# A minibinder on the helices and strand edge of a metallo-beta-lactamase domain

A tryptophan on a short helix, with two phenylalanines close by, is the landmark of this site. The target is a metallo-beta-lactamase domain-containing protein from saccharomyceta, and the sequence may represent just one domain of it.

Target sequence: MSVLPPSCMPDGSKLWILDLGSLDTDASGVLYGANVFPAHLPPQQHERRSLVMFAALIQQPSVGLILFDTGSCEDAIANWDHGMTECMPRVWRKETNSLPAAIEATGAGSIKDVKRVILSHLHFDHAGGLEHFLDKETKGLTPNTDVEIWVHEAEFKNAFWAAATGIEPSLYSKHYLDISRLKWRTFADDHFQIFPGITLHRCPGHTDGSVVMELQMQHSGTSVLTADLFHVKENYEDGRPAGRLMRDYNAWWRSRLFVKNLVERKGARVLLGHEPSYSKAFKESPEYLE

The 84-residue starting minibinder: MRRLRFSNLFDKEQFLIMFIYWLKLRGKISEEEFEKFKKRIFEYFRENPNSNSEEVYEFLKSLFGDDFEDFFEEFIELLGEIRF

Folding the sequences together gives this model.
Amino acid sequence: MSVLPPSCMPDGSKLWILDLGSLDTDASGVLYGANVFPAHLPPQQHERRSLVMFAALIQQPSVGLILFDTGSCEDAIANWDHGMTECMPRVWRKETNSLPAAIEATGAGSIKDVKRVILSHLHFDHAGGLEHFLDKETKGLTPNTDVEIWVHEAEFKNAFWAAATGIEPSLYSKHYLDISRLKWRTFADDHFQIFPGITLHRCPGHTDGSVVMELQMQHSGTSVLTADLFHVKENYEDGRPAGRLMRDYNAWWRSRLFVKNLVERKGARVLLGHEPSYSKAFKESPEYLE
Amino acid sequence: MRRLRFSNLFDKEQFLIMFIYWLKLRGKISEEEFEKFKKRIFEYFRENPNSNSEEVYEFLKSLFGDDFEDFFEEFIELLGEIRF
């Protein structure tokens, strides 16, 4: 039995967007048809895209610190599939882009104060920072922690299946897919109001269980954090699908219509998964929206 | 008996794959053993797609003998706490 949270965050709530470094990628990963050239041309230089890894830190009086996404791990060489470090090199500085450092820069607290973590999906550049929440002392029963890790059931199932079977080996990392050392919580609803003024919408396309976060704030109004439903502005603005980083084009198309309608109806500001030009509608730490 | 039930989070085949993956993470089986059990589980469900929970449990006993039951019950309890 559940009681729905209030539809708007309580007064005094704050939102920070965290810059957790970037990935350099071939444009064909995020733009369908990019780097496809006429057959008669000599070999062409491929276009690259820089993909900033975002997370959000939310402080609200009724819950405390809530984190949406976690970025990548600290030691990419140790934890990423070998080919990933060469094909998507990271631009990342521990002092500014690590999850602990980015949280400190907000002035809201430290990573140890974060008790609620929500994952848009479980790819390595969104879930890699889960390493900071591992229960290092568990003997293998249940995790001994009060930090909850929330993710859609469909995403949980797919990510752990991928880890166990070896399918999609570059997108998921075993270092954070630890059933017994993280306190996982899953929900099955397509529209889930998880905390006051915070609603998660399952918007499949990039992955089956990817979620978009809708935030209702008293002074700033509605914000929509799309994660990788839209990597870059062309996905959102032009309806151009991602290339390699897309699992279901039909679901994606429907999800895009849903989110575009949501944004229009609410007059929302939008943050795309990896598009720095959309982050300008938000503040830079330690400044926040309220 | 509650410890014979499977989690609603996974279907039976998925559940067994997740169980042996969890055993590997806990150091209870090697990577080589994990791969062998994984192949056996996939083969079992291709040959027995309509197996009920009791039949699957007996199959699991054939893989591990009797020593797995405490871990199996622990895993069920763990999964029961995950789902909201």
């Amino acid at each position: 039995m559940s009681v729905l949270p209030p539809s708007c965050m309580p007064d005094g709530s704050k939102l920070w967007i965290l810059d957790l470094g970037s990935l350099d990628t071939d444009a064909s990963g995020v733009l369908y048809g990019a780097n496809v050239f006429p057959a008669h041309l000599p070999p062409q230089q491929h276009e690259r895209r820089s993909l900033v890894m975002f997370a959000a830190l939310i402080q609200q009086p009724s819950v405390g610190l809530i984190l949406f996404d976690t970025g990548s791990c600290e030691d990419a060489i140790a934890n990423w599939d070998h080919g990933m470090t060469e094909c998507m090199p990271r631009v990342w500085r521990k002092e500014t882009n690590s999850l602990p450092a980015a949280i400190e820069a907000t002035g809201a607290g430290s990573i140890k104060d974060v008790k609620r973590v929500i994952l848009s999906h479980l790819h390595f550049d969104h879930a890699g920072g889960l390493e900071h929440f591992l229960d290092k002392e568990t003997k293998g029963l249940t995790p001994n922690t009060d930090v909850e890790i929330w993710v859609h059931e469909a995403e949980f199932k797919n990510a752990f299946w991928a880890a166990a079977t070896g399918i999609e080996p570059s997108l998921y990392s075993k270092h954070y897919l630890d059933i017994s050392r993280l306190k996982w919580r899953t929900f099955a609803d397509d529209h889930f109001q998880i905390f006051p003024g915070i609603t998660l919408h399952r918007c499949p396309g990039h992955t089956d269980g990817s979620v978009v976060m809708e935030l209702q704030m008293q002074h700033s109004g509605t914000s929509v954090l799309t994660a990788d439903l839209f990597h870059v502005k062309e996905n959102y603005e032009d309806g151009r699908p991602a290339g390699r980083l897309m699992r279901d084009y039909n679901a994606w198309w429907r999800s895009r219509l849903f989110v575009k309608n949501l944004v229009e109806r609410k007059g929302a500001r939008v943050l795309l998964g990896h598009e720095p030009s959309y982050s300008k509608a938000f503040k830079e730490s330690p400044e926040y929206l309220e | 008996m509650r410890r014979l039930r499977f989690s609603n989070l996974f279907d039976k085949e998925q559940f067994l794959i997740m169980f042996i993956y969890w055993l590997k993470l806990r150091g209870k089986i090697s990577e080589e053993e994990f791969e062998k059990f994984k192949k056996r589980i996939f083969e079992y469900f291709r040959e027995n797609p309509n197996s009920n929970s009791e039949e699957v449990y007996e199959f699991l006993k054939s893989l591990f003998g009797d020593d797995f039951e405490d871990f199996f019950e622990e895993f069920i309890e763990l999964l029961g706490e995950i789902r909201f």

Every structure described here, like every gain or loss, is a computational estimate and has not been measured.

Residues numbered up to 84 belong to the binder, and all higher numbers to the target. At the start, binder helices 1 and 2 gather around target F160, W161 and A164. Helix 4 lies against L141 and I179, and the binder's last residues make backbone hydrogen bonds with T186 on a target strand.

## Helix 1 and the C-terminal tail

Round 1 combines R26K and F84V, and comes out behind the starting design in the prediction. On helix 1, R26 only grazes target K139, whereas lysine forms a salt bridge with D178 and a hydrogen bond to S180. Nearby Y21, W22 and L25 also gain contacts. In the tail, valine keeps W150 and the backbone bond to T186, but trades F192 for packing against R185 and T186. These contacts do not explain the setback, and the pair is dropped.

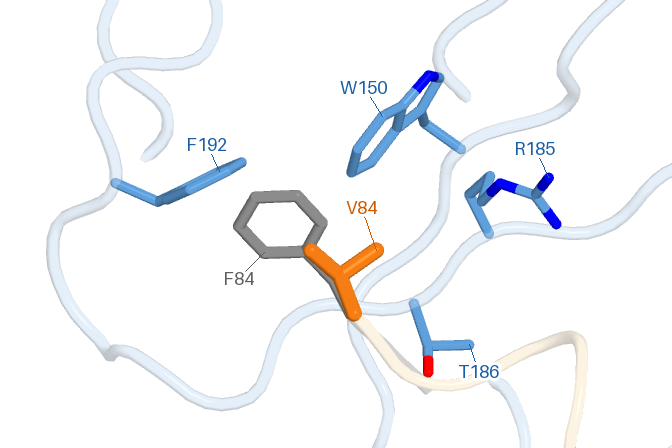
F84V, with the old side chain in gray, the new one in orange, and target W150, R185, T186 and F192 in blue. Dashes in these pictures mark polar contacts in a single prediction; the text counts only contacts that most of the models share.

In round 2, Y21E with E73D is predicted to be severely damaging. Y21 rests against target F160, A163 and A164, while E73 on helix 4 has no lasting contact. The variant cannot be placed reliably on the target. A likely reason is that glutamate puts a charge where an aromatic ring covered a nonpolar patch, though neither substitution is tested alone.

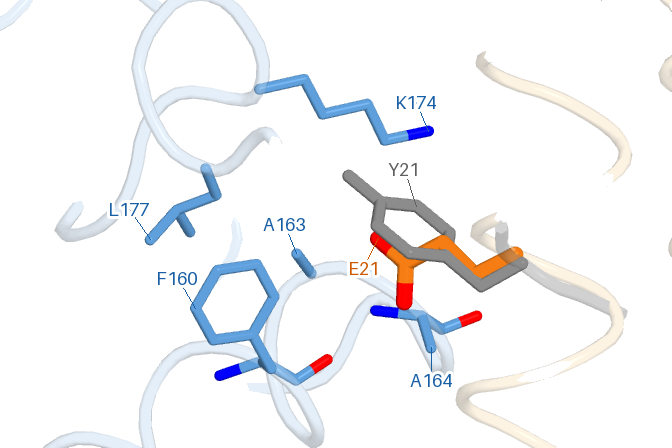
Y21E, laid onto the earlier design's pose, beside target F160, A163, A164, K174 and L177.

Round 3 pairs Y21E with W22Q and falls far behind in the prediction. W22 makes only glancing contact with target I179 and S180, and again no dependable binding arrangement emerges for the variant. Suspicion falls on Y21E, the substitution shared with round 2.

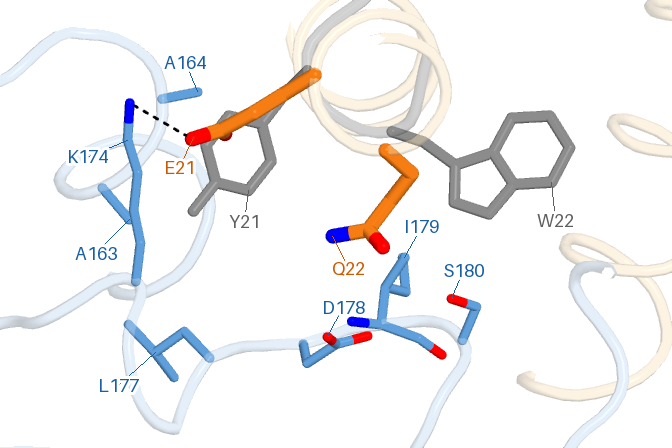
Y21E and W22Q near target A163, A164, K174 and L177 through S180.

Y21F and R26K, in round 4, are predicted to impair binding. Phenylalanine stays on target A163 and A164 but loses F160, and K26 hydrogen-bonds to S180. Farther away, I82 exchanges F156 for R185. The smaller penalty than in the glutamate variants suggests that a ring suits position 21. Whether the tyrosine hydroxyl matters is unresolved, since R26K could account for the loss.

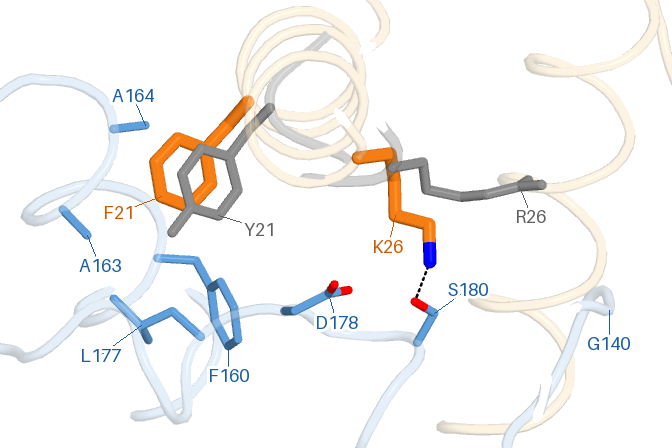
Y21F and R26K among target residues including F160, A163, A164, D178 and S180.

## Helices 1 and 2 around W161 and A164

Round 5 introduces F42Q and E81D, which together are predicted to impair binding greatly. F42 on helix 2 lies against target W161, and glutamine finds no consistent partner there. Position 81 is peripheral with either acid: glutamate skims T142, W184 and R185, and aspartate only R185. Lost aromatic packing on the tryptophan is the more plausible cause, and a new contact between L79 and target I179 does not make up for it.

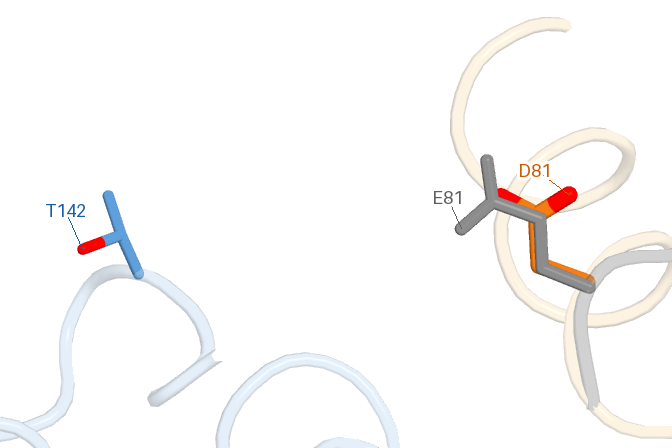
E81D beside target T142.

With K38N and F84A, round 6 comes out behind in the prediction. K38 on helix 2 donates a hydrogen bond to the backbone of target A164, a residue the shorter asparagine hardly reaches. A84 retains W150 and the T186 backbone bond but gives up F192. Elsewhere, E81 gains a backbone hydrogen bond to R185, while R26 approaches the like-charged R181. Either shortened side chain, or that repulsion, could contribute.

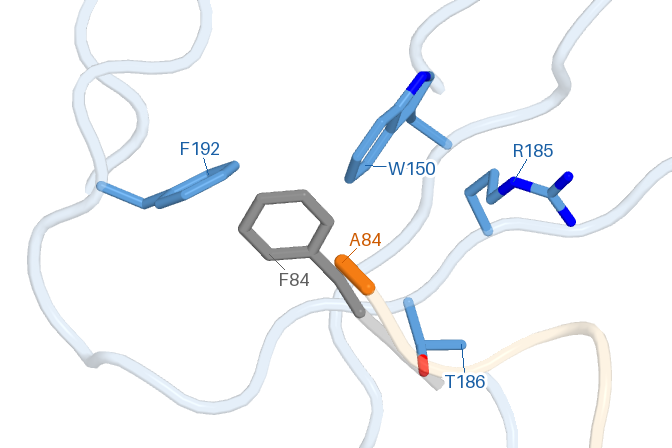
F84A with target W150, R185, T186 and F192.

The round 7 substitutions, M18D and K38R, are predicted to be highly damaging. M18 on helix 1 nestles against target F160 and W161, and the variant has no trustworthy placement. Arginine could in principle donate the hydrogen bond that K38 makes to A164, so the cost of burying aspartate against aromatic rings is the likelier explanation.

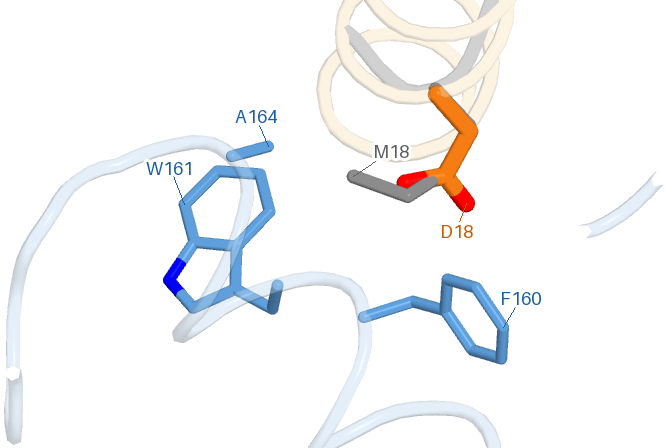
M18D, laid onto the earlier design's pose, with target F160, W161 and A164.

Round 8 joins Y21E to R26Y, and the prediction puts it far behind. The ring over target F160, A163 and A164 is gone, and the complex is too uncertain to show what Y26 does. Y21E has now fared similarly with three different partners, which strongly suggests that this patch disfavors a carboxylate. The starting sequence remains the best design so far.

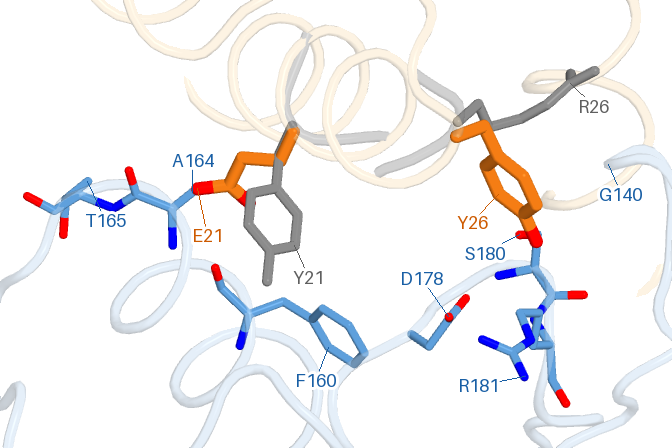
Y21E and R26Y, laid onto the earlier design's pose, near target residues including F160, A164, D178 and R181.

## The polar rim at K157 and L177

In round 9, L9I and W22Q are predicted to be advantageous. In the loop before helix 1, isoleucine keeps leucine's contacts with target E153 and K157, though not F156 in this model. Where W22 only brushed the surface, Q22 packs against I179 and hydrogen-bonds to the backbone of L177 and I179. An amide can both donate and accept hydrogen bonds, which suits exposed main chain.

Helix 1 also gains packing, with M18 on F156, Y21 on L177 and L25 on K174, while I82 loses F156. Closer seating of the helix may explain the gain, although the credit cannot be divided. The result also points further toward Y21E as the problem in round 3. Both substitutions are carried forward.

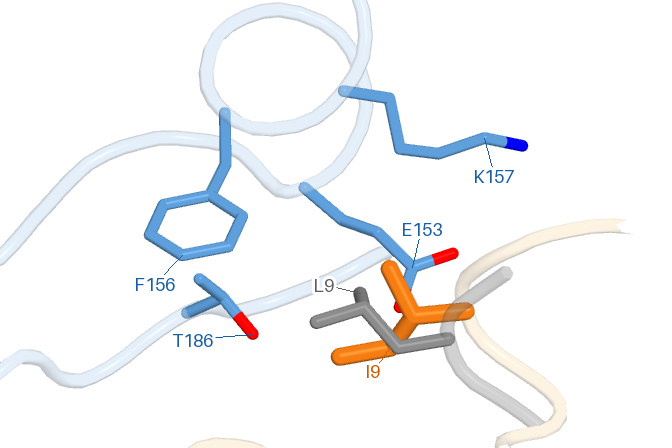
L9I with target E153, F156, K157 and T186.

Round 10 adds Q14E and F84V and comes out ahead in the prediction. E14 preserves glutamine's packing on target W161 and adds a salt bridge with K157, supplying a complementary charge with little change in shape. V84 keeps W150 and the T186 backbone bond, and meets R185 in place of F192. R26 exchanges a hydrogen bond to the G140 backbone for a salt bridge with D178, and L78 reaches S180.

Since F84V also belongs to the losing pair of round 1, the E14 salt bridge is an attractive explanation, though it is not isolated. This variant becomes the best design so far.

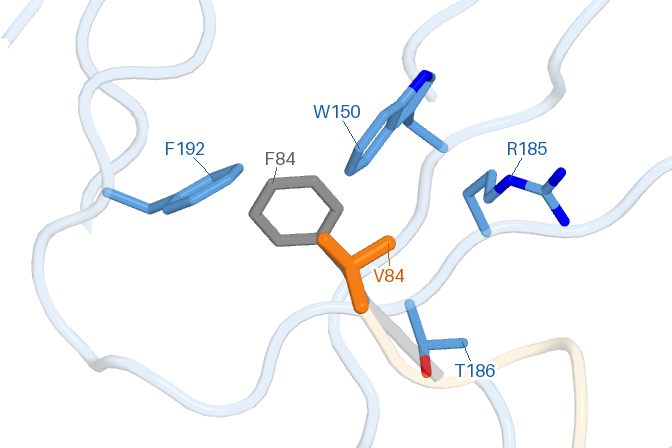
F84V alongside target W150, R185, T186 and F192.

## Helix 4 and the strand edge

K38E and V84L, tried in round 11, are predicted to be damaging. A glutamate side chain cannot donate lysine's hydrogen bond to the target A164 backbone, and it merely skirts A164 and T165. Leucine recovers F192 at the expense of R185, keeping W150 and the T186 bond, while L78 loses L141. The missing hydrogen bond may matter, but so may the reversed charge or altered packing. Neither substitution is kept.

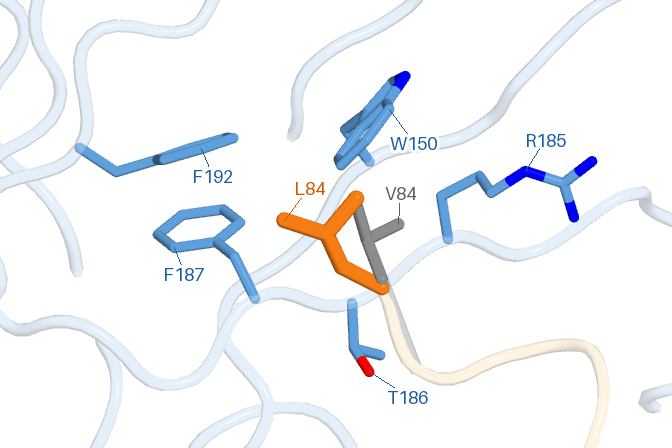
V84L with target W150, R185, T186, F187 and F192.

Round 12 changes helix 4 with E74Y and I82H, and is predicted to impair binding. In the best design so far, I82 fits against target F156, W184, R185 and T186 and pairs with the T186 backbone. The more polar histidine holds none of these contacts. Y74 loses glutamate's hydrogen bond to the L141 backbone and scarcely meets that residue. The salt bridge from R83 to target E153 also disappears, suggesting that this whole end loosens. The pair is dropped.

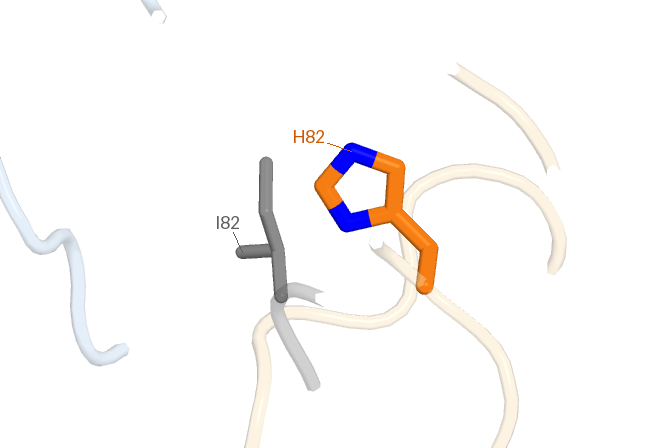
I82H, with the old binder laid onto the new pose and no target residue close enough to be drawn.

## Helix 1 over K157 and F160

Round 13, E14A with V84I, comes out far behind the best design so far in the prediction. Alanine still touches target W161 but cannot form the salt bridge with K157, and I9 loses a backbone hydrogen bond to that same lysine. I84 has the same partners as V84. The contacts therefore point to position 14, in agreement with round 10, although a cost from the larger isoleucine cannot be excluded. E14 and V84 stay.

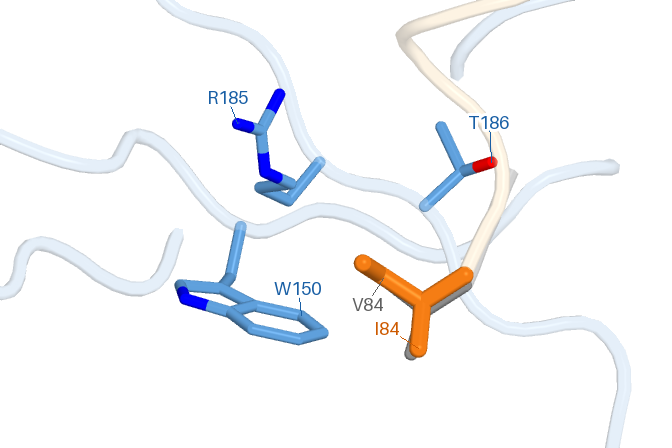
V84I with target W150, R185 and T186.

In round 14, M18V and E81N are predicted to improve binding. Valine keeps methionine's contact with target F160 but not F156, and N81, like the glutamate before it, only grazes R185. Hydrogen bonds between I9 and K157, K38 and A164, and E74 and L141 are lost, so the contacts do not account for the gain. They do suggest that these particular bonds are dispensable. Unlike the aspartate of round 7, valine keeps position 18 nonpolar. Both substitutions are kept.

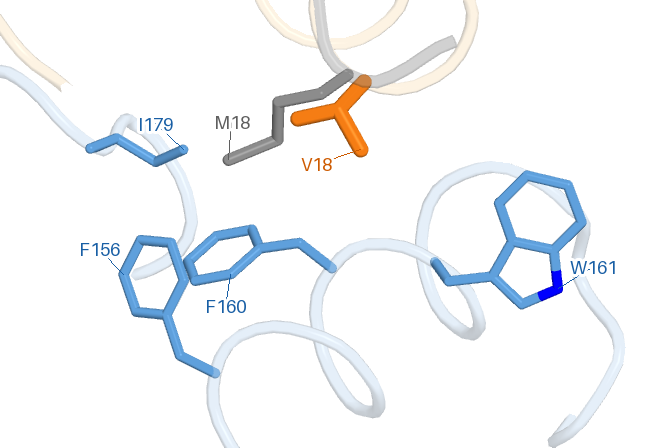
M18V with target F156, F160, W161 and I179.

## The whole interface

The round 14 design is the best overall and comes out far ahead of the start in the prediction. It carries L9I, Q14E, M18V, W22Q, E81N and F84V, and its interface is modelled with confidence.

Final sequence: MRRLRFSNIFDKEEFLIVFIYQLKLRGKISEEEFEKFKKRIFEYFRENPNSNSEEVYEFLKSLFGDDFEDFFEEFIELLGNIRV

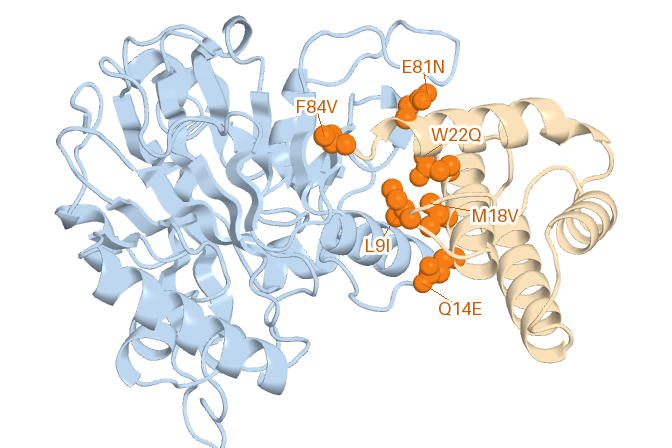
The final complex, with the target in pale blue, the binder in pale orange and the side chains that differ from the start as orange spheres.

The predictions favor nonpolar cover over the target helix: F10 on F156, I17 and F42 on W161, a hydrophobic residue such as valine at 18 on F160, and tyrosine at 21 over A163 and A164. Around that cover they favor matched polar groups, with glutamate at 14 facing K157 and glutamine at 22 bonding to the L177 and I179 backbone. The retained R26 and R83 pair with target D178 and E153.

On helix 4, F75, L78 and L79 cover target I179, while hydrophobic I82 and V84 pair with the T186 backbone. Valine is enough at 84, and reaching F192 appears unnecessary.

The predictions argue most strongly against acids at 18 or 21, a polar replacement for F42, and alanine in place of E14. Histidine at 82, lysine at 26 and replacements for K38 also appear only in variants that fall behind. Every round changes two residues, so each single-position preference remains an inference.